# Side-chain replacements in a minibinder against a CN hydrolase domain

The target is a CN hydrolase domain-containing protein from unclassified Acidobacteriota.

Target sequence: MAKTGPDMQRVPEFNVGDLASPKAAMSVAISVVLRADEIPADSPDLIVFPEGISWDQIHFAAARHPHAAIVGGVDEGGRIRAALWHAGANRIDYRKIGTDGRTKGSGLLPQAWPVYEFDDRCVGVLLCMDIDFAVFSRAVVERIQSSQHPWKFLCVPANMGSYWFEGSNIGAHLAGMHVIVCNHTNFHQVRCASFVTNTTGSKIHIQENHEPIHVKLPAPV

Starting binder sequence: MKYYLETFKYKDGKRKTKNKELTEEEYKELKKDMEENPDKYPDGLVLLPISDEELLKFIENDDD

Computed backbone of the complex, before any changes:
Amino acid sequence: MAKTGPDMQRVPEFNVGDLASPKAAMSVAISVVLRADEIPADSPDLIVFPEGISWDQIHFAAARHPHAAIVGGVDEGGRIRAALWHAGANRIDYRKIGTDGRTKGSGLLPQAWPVYEFDDRCVGVLLCMDIDFAVFSRAVVERIQSSQHPWKFLCVPANMGSYWFEGSNIGAHLAGMHVIVCNHTNFHQVRCASFVTNTTGSKIHIQENHEPIHVKLPAPV
Amino acid sequence: MKYYLETFKYKDGKRKTKNKELTEEEYKELKKDMEENPDKYPDGLVLLPISDEELLKFIENDDD
Repeated sequence: MAKTGPDMQRVPEFNVGDLASPKAAMSVAISVVLRADEIPADSPDLIVFPEGISWDQIHFAAARHPHAAIVGGVDEGGRIRAALWHAGANRIDYRKIGTDGRTKGSGLLPQAWPVYEFDDRCVGVLLCMDIDFAVFSRAVVERIQSSQHPWKFLCVPANMGSYWFEGSNIGAHLAGMHVIVCNHTNFHQVRCASFVTNTTGSKIHIQENHEPIHVKLPAPV
Repeated sequence: MKYYLETFKYKDGKRKTKNKELTEEEYKELKKDMEENPDKYPDGLVLLPISDEELLKFIENDDD
């Protein structure tokens, strides 16, 4: 093949940027919480809130955990704005697209996919029902999958009364990333978990009844 | 660049998606109306400025 010489086919498993460390294989600590006071003092690397929180919760968490990436769905007067707060700023510009019984959606794509790369990780955000928009949800997932960063996360701040995440538009396309759902629903007496997956799609931590998840993930291969 | 309206709804517990091609004028008018009148529009609806190649890439798995 004229464009791909043998040397290109033999590029090391890590890119040149990966030469920085076998320690790029560090663990990542994740907290999935409903409130900022549930975050452990030993700061996690990634904090995921549900849909329907306040900017005050994001800012409080950021002040106490200045190195964490903080994800959530912020309620701005019945409209949800995604937060991916890191290093003093919201790093994405994404308003929830879908309208449901509690929230007004924009009906419009964000101008850029809500995916942020920093350090050794890529983090994308899909707000609640937006996982079921065929083009938008798949485009976000594809953007995460194409990242060169070894840690890949899809965060889903939610407030769903009932959902089929595995049967969603994206459920068959999540290999290679950790999925983190933080679900806060007013209707869940018998269901709906917050959860964290491994990179093959199995839920390795599941919480019902609004209990936080605190987990340390082992390095990806 | 083309313009589509994606809608979805749940039928028999499954998400069903439709895509309708819009003219550029229809897109601009609908976008403006959505921005000015957000209460007017149903739940599972999004405007897509997208190429045919990208659209087909992302929706084929939904129908299969």

All structures and binding effects described here come from computational prediction, not from experiment.

## 1. Positions 8 and 46

Replacing F with V at binder position 8 and V with H at position 46 gives a design predicted to bind far worse than the start, which remains the incumbent. Both are strand positions: F8 rests against target M129, D132 and F133, and V46 against target I97, G107, L108, L109 and F133. The variant cannot be placed reliably. A smaller side chain at 8 or a polar ring at 46 could spoil this largely hydrophobic fit.

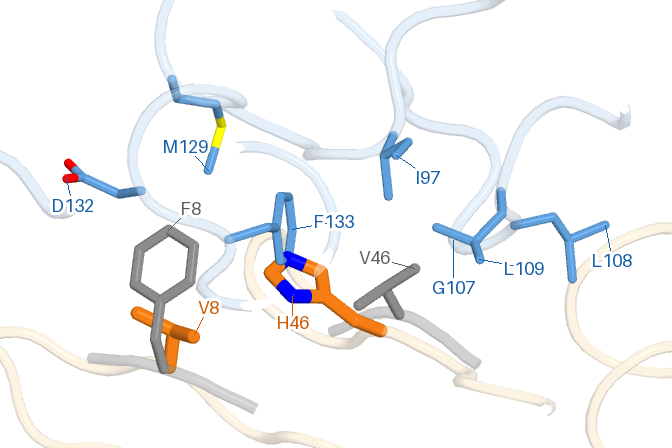
V46H and F8V on the earlier pose near target I97, L109, M129 and F133, with old side chains gray, new ones orange and target residues blue. Only one of the repeated predictions is pictured each time, with dashes for its possible hydrogen bonds; the description keeps to bonds found in a majority of the models.

## 2. Positions 39 and 48

D to P at position 39, with L to E at position 48, scores far below the incumbent. In a binder loop, P39 gives up the salt bridge to target K104 and meets T99 instead. The strand residue L48 lies against target L109 and V135, whereas E48 only grazes L108, and the binder shifts. A carboxylate probably suits those nonpolar neighbours poorly, though the proline may share the blame.

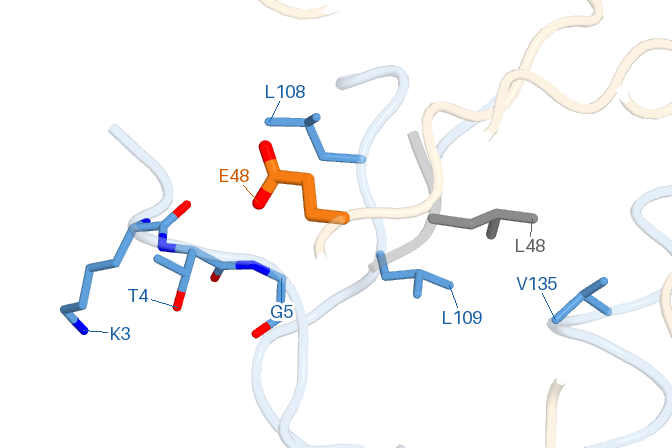
L48E with target L108, L109 and V135.

## 3. Positions 47 and 55

L to I at position 47 and L to P at position 55 are together predicted to be highly damaging. Binder L47 makes a backbone-to-backbone hydrogen bond with target G107 and contacts L108, while L55, in the second helix, just brushes target V135. No dependable arrangement emerges for the variant. Proline may disrupt the helix, or the branching of isoleucine may disturb the strand's fit.

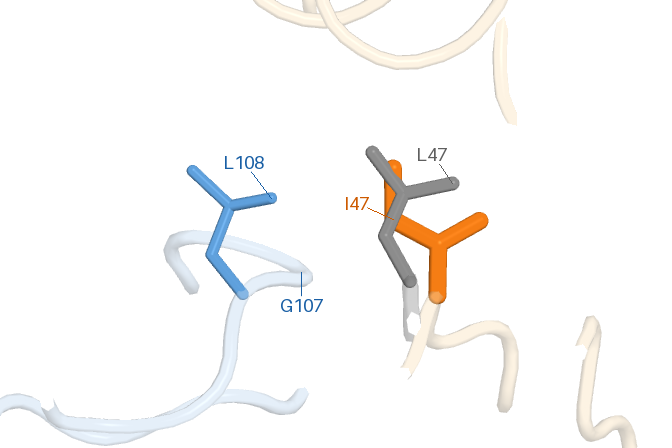
L47I beside target G107 and L108.

## 4. Positions 47 and 48

With L to Y at both position 47 and position 48, the design ranks worse. Binder Y47 still meets target L108, and Y48 still meets target L109 and V135, but the backbone bond to G107 disappears. Binder V46 also loses target L109, and binder I50 loses V135. The larger rings may keep the strand from settling closely.

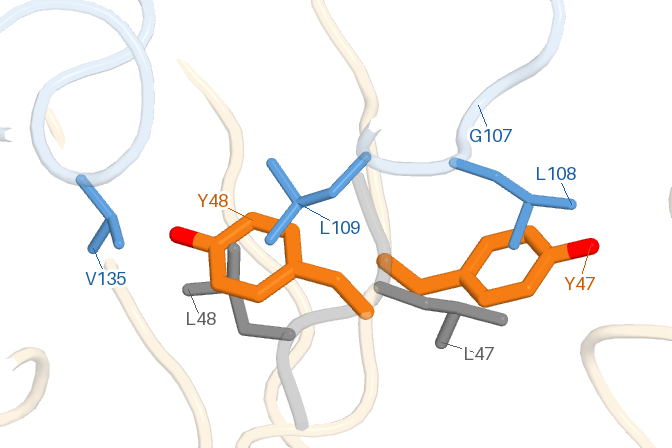
L48Y and L47Y with target G107, L108, L109 and V135.

## 5. Positions 8 and 10

Predicted affinity is lower after F to M at position 8 and Y to F at position 10. Binder M8 keeps target D132 and F133 but not M129. Further along the strand, F10 lacks the hydroxyl with which Y10 hydrogen-bonds to target D132, and it makes no lasting contact. That missing bond is a plausible cost, although it is not tested alone.

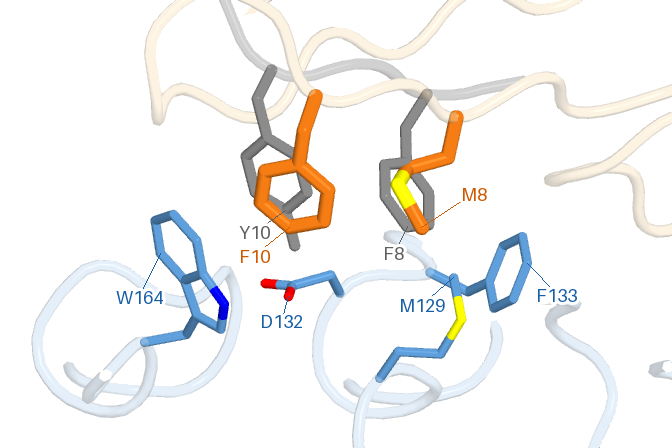
F8M and Y10F near target M129, D132, F133 and W164.

## 6. Positions 6 and 8

The pairing of E to Y at position 6 and F to E at position 8 ranks far worse. Binder E6, on the first strand, contacts target F133 and A134 and hydrogen-bonds to the backbone of A134 and V135. Y6 retains only F133, which E8 scarcely reaches, and the binder moves. Besides losing those bonds, the variant puts an acid where F8 adjoins target D132, which could be repulsive.

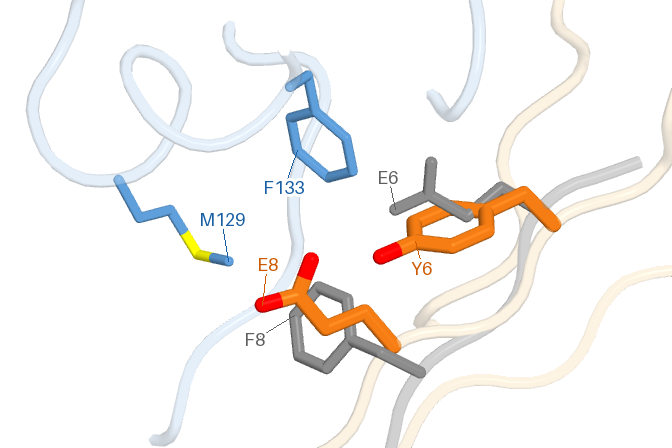
E6Y and F8E near target M129 and F133, with the old binder laid onto the new pose.

## 7. Positions 15 and 43

R to E at position 15, alongside D to M at position 43, is predicted to bind worse. From the binder's second strand, R15 forms a salt bridge with target D132 and a hydrogen bond with N169; E15 makes neither. The loop residue M43 keeps target T99 and adds M129. Reversing the charge beside D132 likely outweighs any benefit from that extra contact.

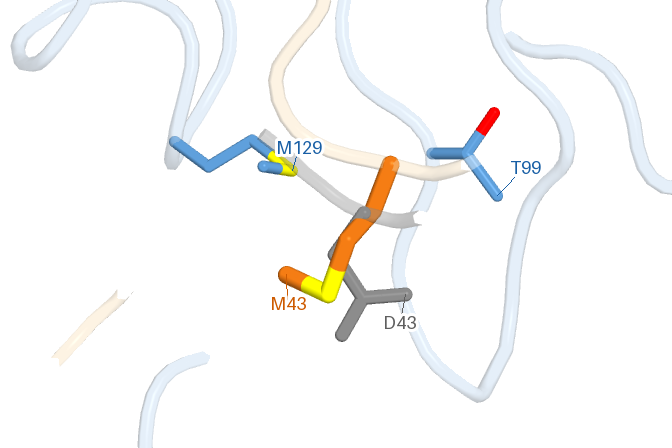
D43M with target T99 and M129.

## 8. Positions 34 and 58

M to L at position 34 and F to Y at position 58 give a design that scores above the incumbent and takes its place, so both are carried forward. In the binder's first helix, L34 settles against target G107, which M34 only skims. In the second, Y58 preserves the contacts with target V135, R138, A139 and E142 and adds a hydrogen bond to E142. Tyrosine seems suited to a patch that is nonpolar with a charged edge, but either replacement could supply the gain.

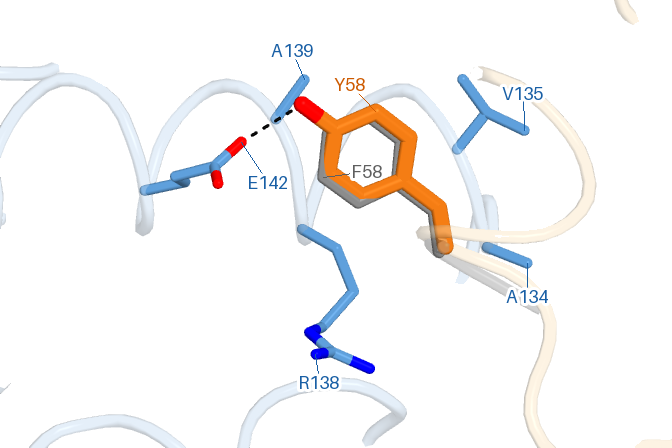
F58Y against target V135, R138, A139 and E142.

## 9. Positions 6 and 8

E to R at position 6, combined with F to Y at position 8, scores far below the new incumbent. The model finds no trustworthy placement, so the new contacts are unknown. Arginine cannot accept hydrogen bonds from the backbone of target A134 and V135 as glutamate can, and the added hydroxyl at 8 might fit poorly near target M129 and F133.

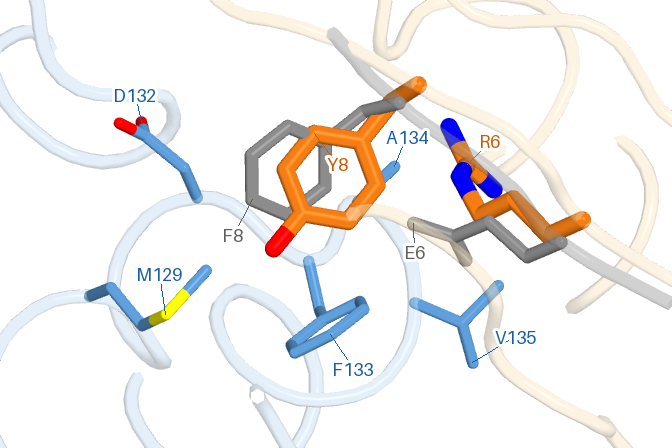
F8Y and E6R on the earlier pose, near target M129, D132, F133, A134 and V135.

## 10. Positions 8 and 58

Predicted affinity is much lower with F to A at position 8 and Y to L at position 58. Binder A8 still meets target D132 and F133 but loses M129. Binder L58 keeps target V135, R138 and A139, with a backbone hydrogen bond to R138, but no longer reaches E142. Shrinking both side chains probably leaves too little surface buried.

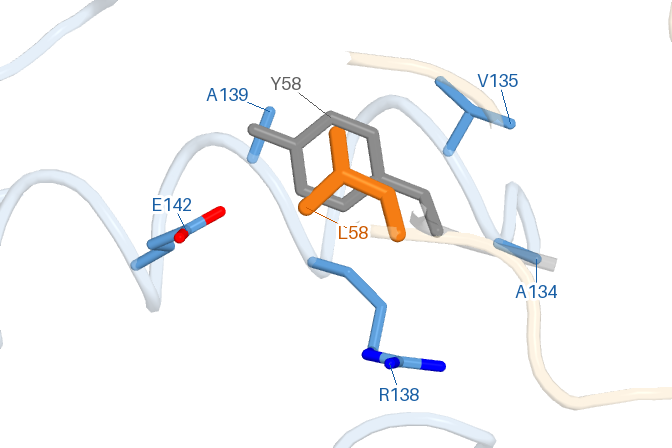
Y58L with target V135, R138, A139 and E142.

## 11. Positions 6 and 35

Replacing E with F at position 6 and E with A at position 35 is predicted to be severely damaging. The variant's position on the target is uncertain. In the incumbent, helix residue E35 has only a glancing contact with target L108, so suspicion falls more on position 6, where phenylalanine offers no hydrogen-bond partner for the target backbone.

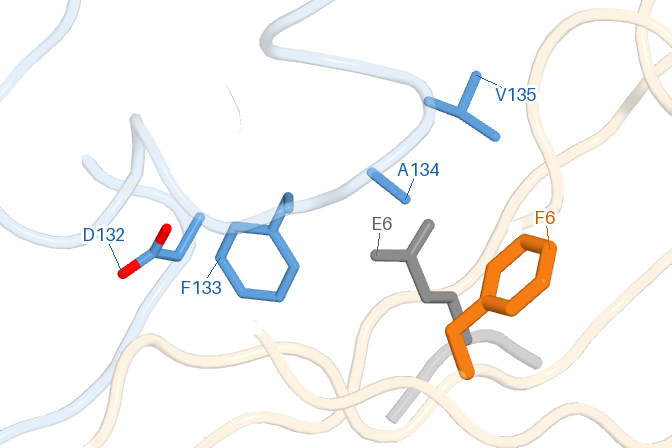
E6F on the earlier pose, near target F133, A134 and V135.

## 12. Positions 6 and 48

E to M at position 6, with L to F at position 48, ranks far worse. Binder M6 has no persistent target contact, while F48 keeps target L109 and V135. The binder shifts, and its Y10 loses the hydrogen bond to target D132. New contacts elsewhere do not compensate. This fits an anchoring role for E6, though the bulk of F48 may also matter.

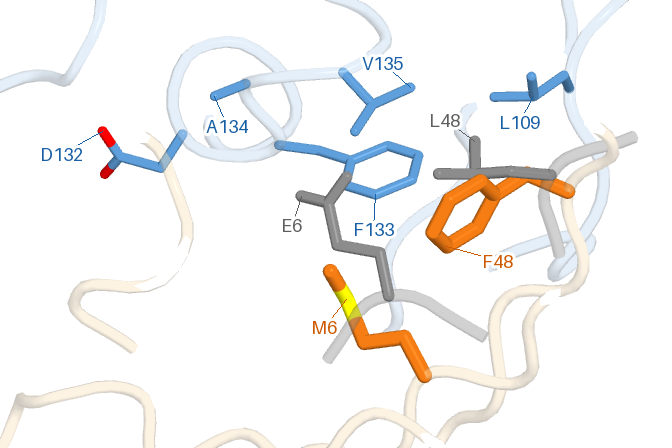
E6M and L48F with target L109, F133, A134 and V135.

## 13. Positions 8 and 59

F to L at position 8 and I to A at position 59 are jointly predicted to be advantageous, and the design carrying both becomes the incumbent. Binder L8 holds target D132 and F133 without M129. The loop residue A59 lightly touches target V135 and R138, where I59 has no stable contact, and binder T17 gains target A134.

Several contacts disappear, including the bond from binder R15 to target N169, so the contacts do not readily explain the gain. They do suggest that losing M129 or N169 is not enough to account for earlier setbacks.

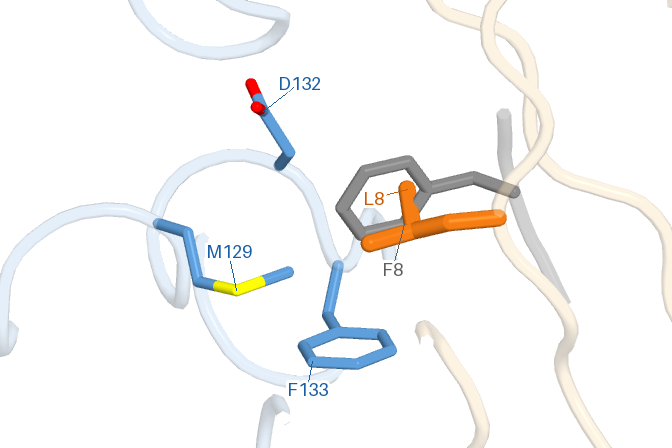
F8L beside target M129, D132 and F133.

## 14. Positions 54 and 60

E to D at both position 54 and position 60 is predicted to be tolerated, scoring about level with the incumbent, which stays. Neither acid at helix position 54 engages the target steadily. In the binder's last loop, D60 forms a salt bridge with target R138, which E60 hardly reaches, while binder E6 loses its packing against target A134. The effects may cancel, or an exposed salt bridge may be worth little.

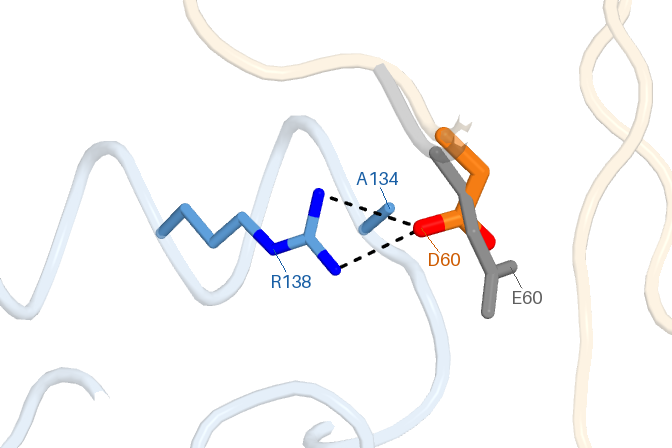
E60D near target A134 and R138.

## 15. Positions 12 and 60

D to K at position 12, paired with E to D at position 60, ranks about the same and is not kept. Binder loop position 12 makes no regular target contact with either charge. D60 again bridges to target R138, and binder E6 again loses packing with A134. With two different partners, this salt bridge brings no net predicted benefit.

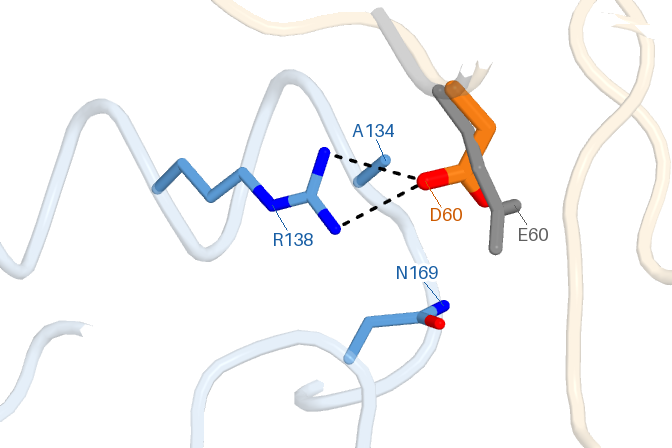
E60D with target A134, R138 and N169.

## 16. Positions 43 and 45

Predicted affinity is essentially unchanged by D to E at position 43 and L to V at position 45, so the incumbent stands. Before and after, binder loop position 43 merely brushes target T99, and strand position 45 skims target I97, G107 and F133. Conservative replacements at such marginal contacts seem to matter little.

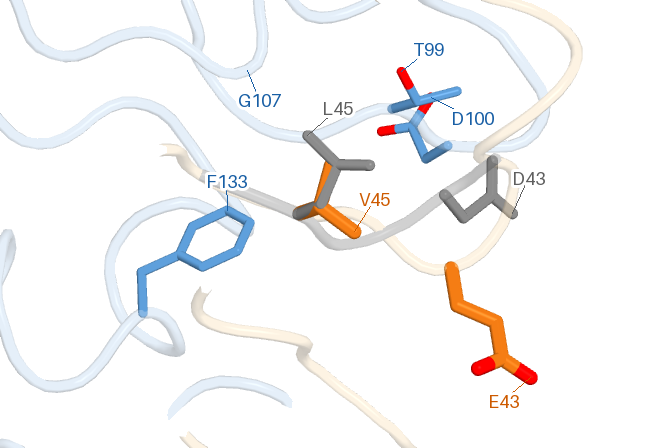
L45V and D43E near target T99, G107 and F133.

## 17. Positions 34 and 55

L to R at position 34 and L to F at position 55 yield a design predicted to bind far worse. Binder R34 trades contact with target G107 for contact with S106 and hydrogen bonds to the G105 and S106 backbone. F55 presses against target V135, and binder E54 and E60 gain salt bridges to target R143 and R138. These gains leave the outcome unexplained; the leucines may help support the binder's own fold.

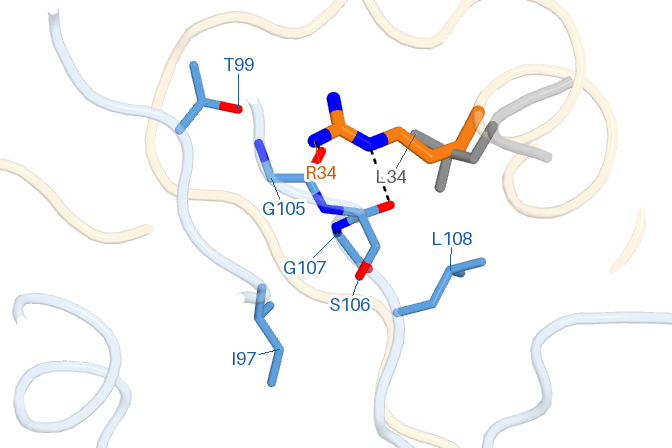
L34R near target G105, S106, G107 and L108.

## 18. Positions 6 and 54

E to N at position 6, together with E to Q at position 54, scores far below the incumbent. Binder N6 only grazes target F133 and lacks the bonds to the A134 and V135 backbone. The binder shifts, and Q54 now hydrogen-bonds to the backbone of V135. Asparagine, shorter and uncharged, appears unable to stand in for glutamate at 6.

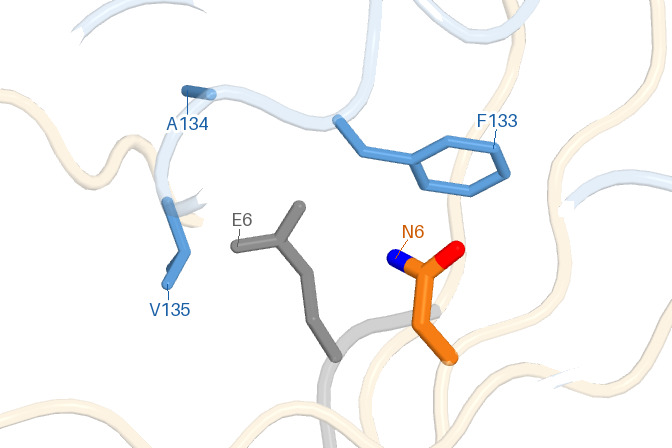
E6N with target F133, A134 and V135.

## What the predictions favor

The best design is the incumbent from step 13, which ranks far better than the start and has a confidently modelled interface. It carries F to L at position 8, M to L at 34, F to Y at 58 and I to A at 59.

Final binder sequence: MKYYLETLKYKDGKRKTKNKELTEEEYKELKKDLEENPDKYPDGLVLLPISDEELLKYAENDDD

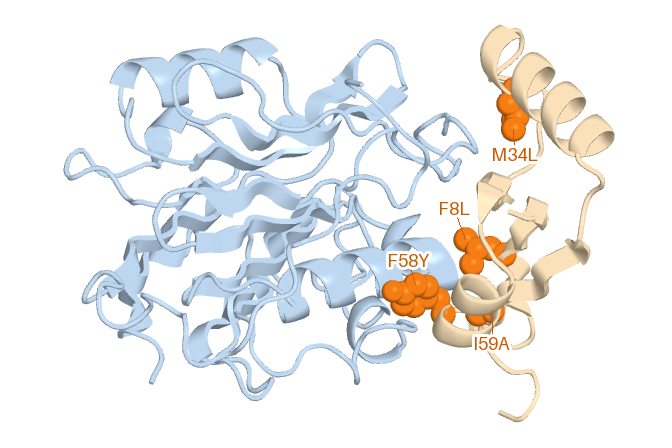
The final complex, with the target pale blue, the binder pale orange and side chains that differ from the start as orange spheres.

The predictions favor compact hydrophobic residues on the binder's third strand: V46 against target I97, G107, L109 and F133, L47 against L108 with its backbone bonded to G107, and L48 against L109 and V135. Nearby, leucine at 34 covers target G107, and leucine at 8 meets D132 and F133.

Around these, the favored polar groups have specific partners. Binder E6 bonds to the backbone of target A134 and V135, and all five variants that replace it rank far worse. Binder Y10 and R15 engage target D132. Binder Y58 covers target V135, R138 and A139 and bonds to E142, which also pairs with binder K57. Binder D39 pairs with target R79 in the final model.

Because replacements come in pairs, each preference is an inference. The predictions argue against replacing E6, putting acids at 8, 15 or 48, shrinking 8 to valine or alanine, crowding 46 to 48 with rings, or placing proline in the second helix. Peripheral positions 12, 43, 45, 54 and 60 tolerate some replacements, but extra salt bridges at the rim bring no evident predicted gain.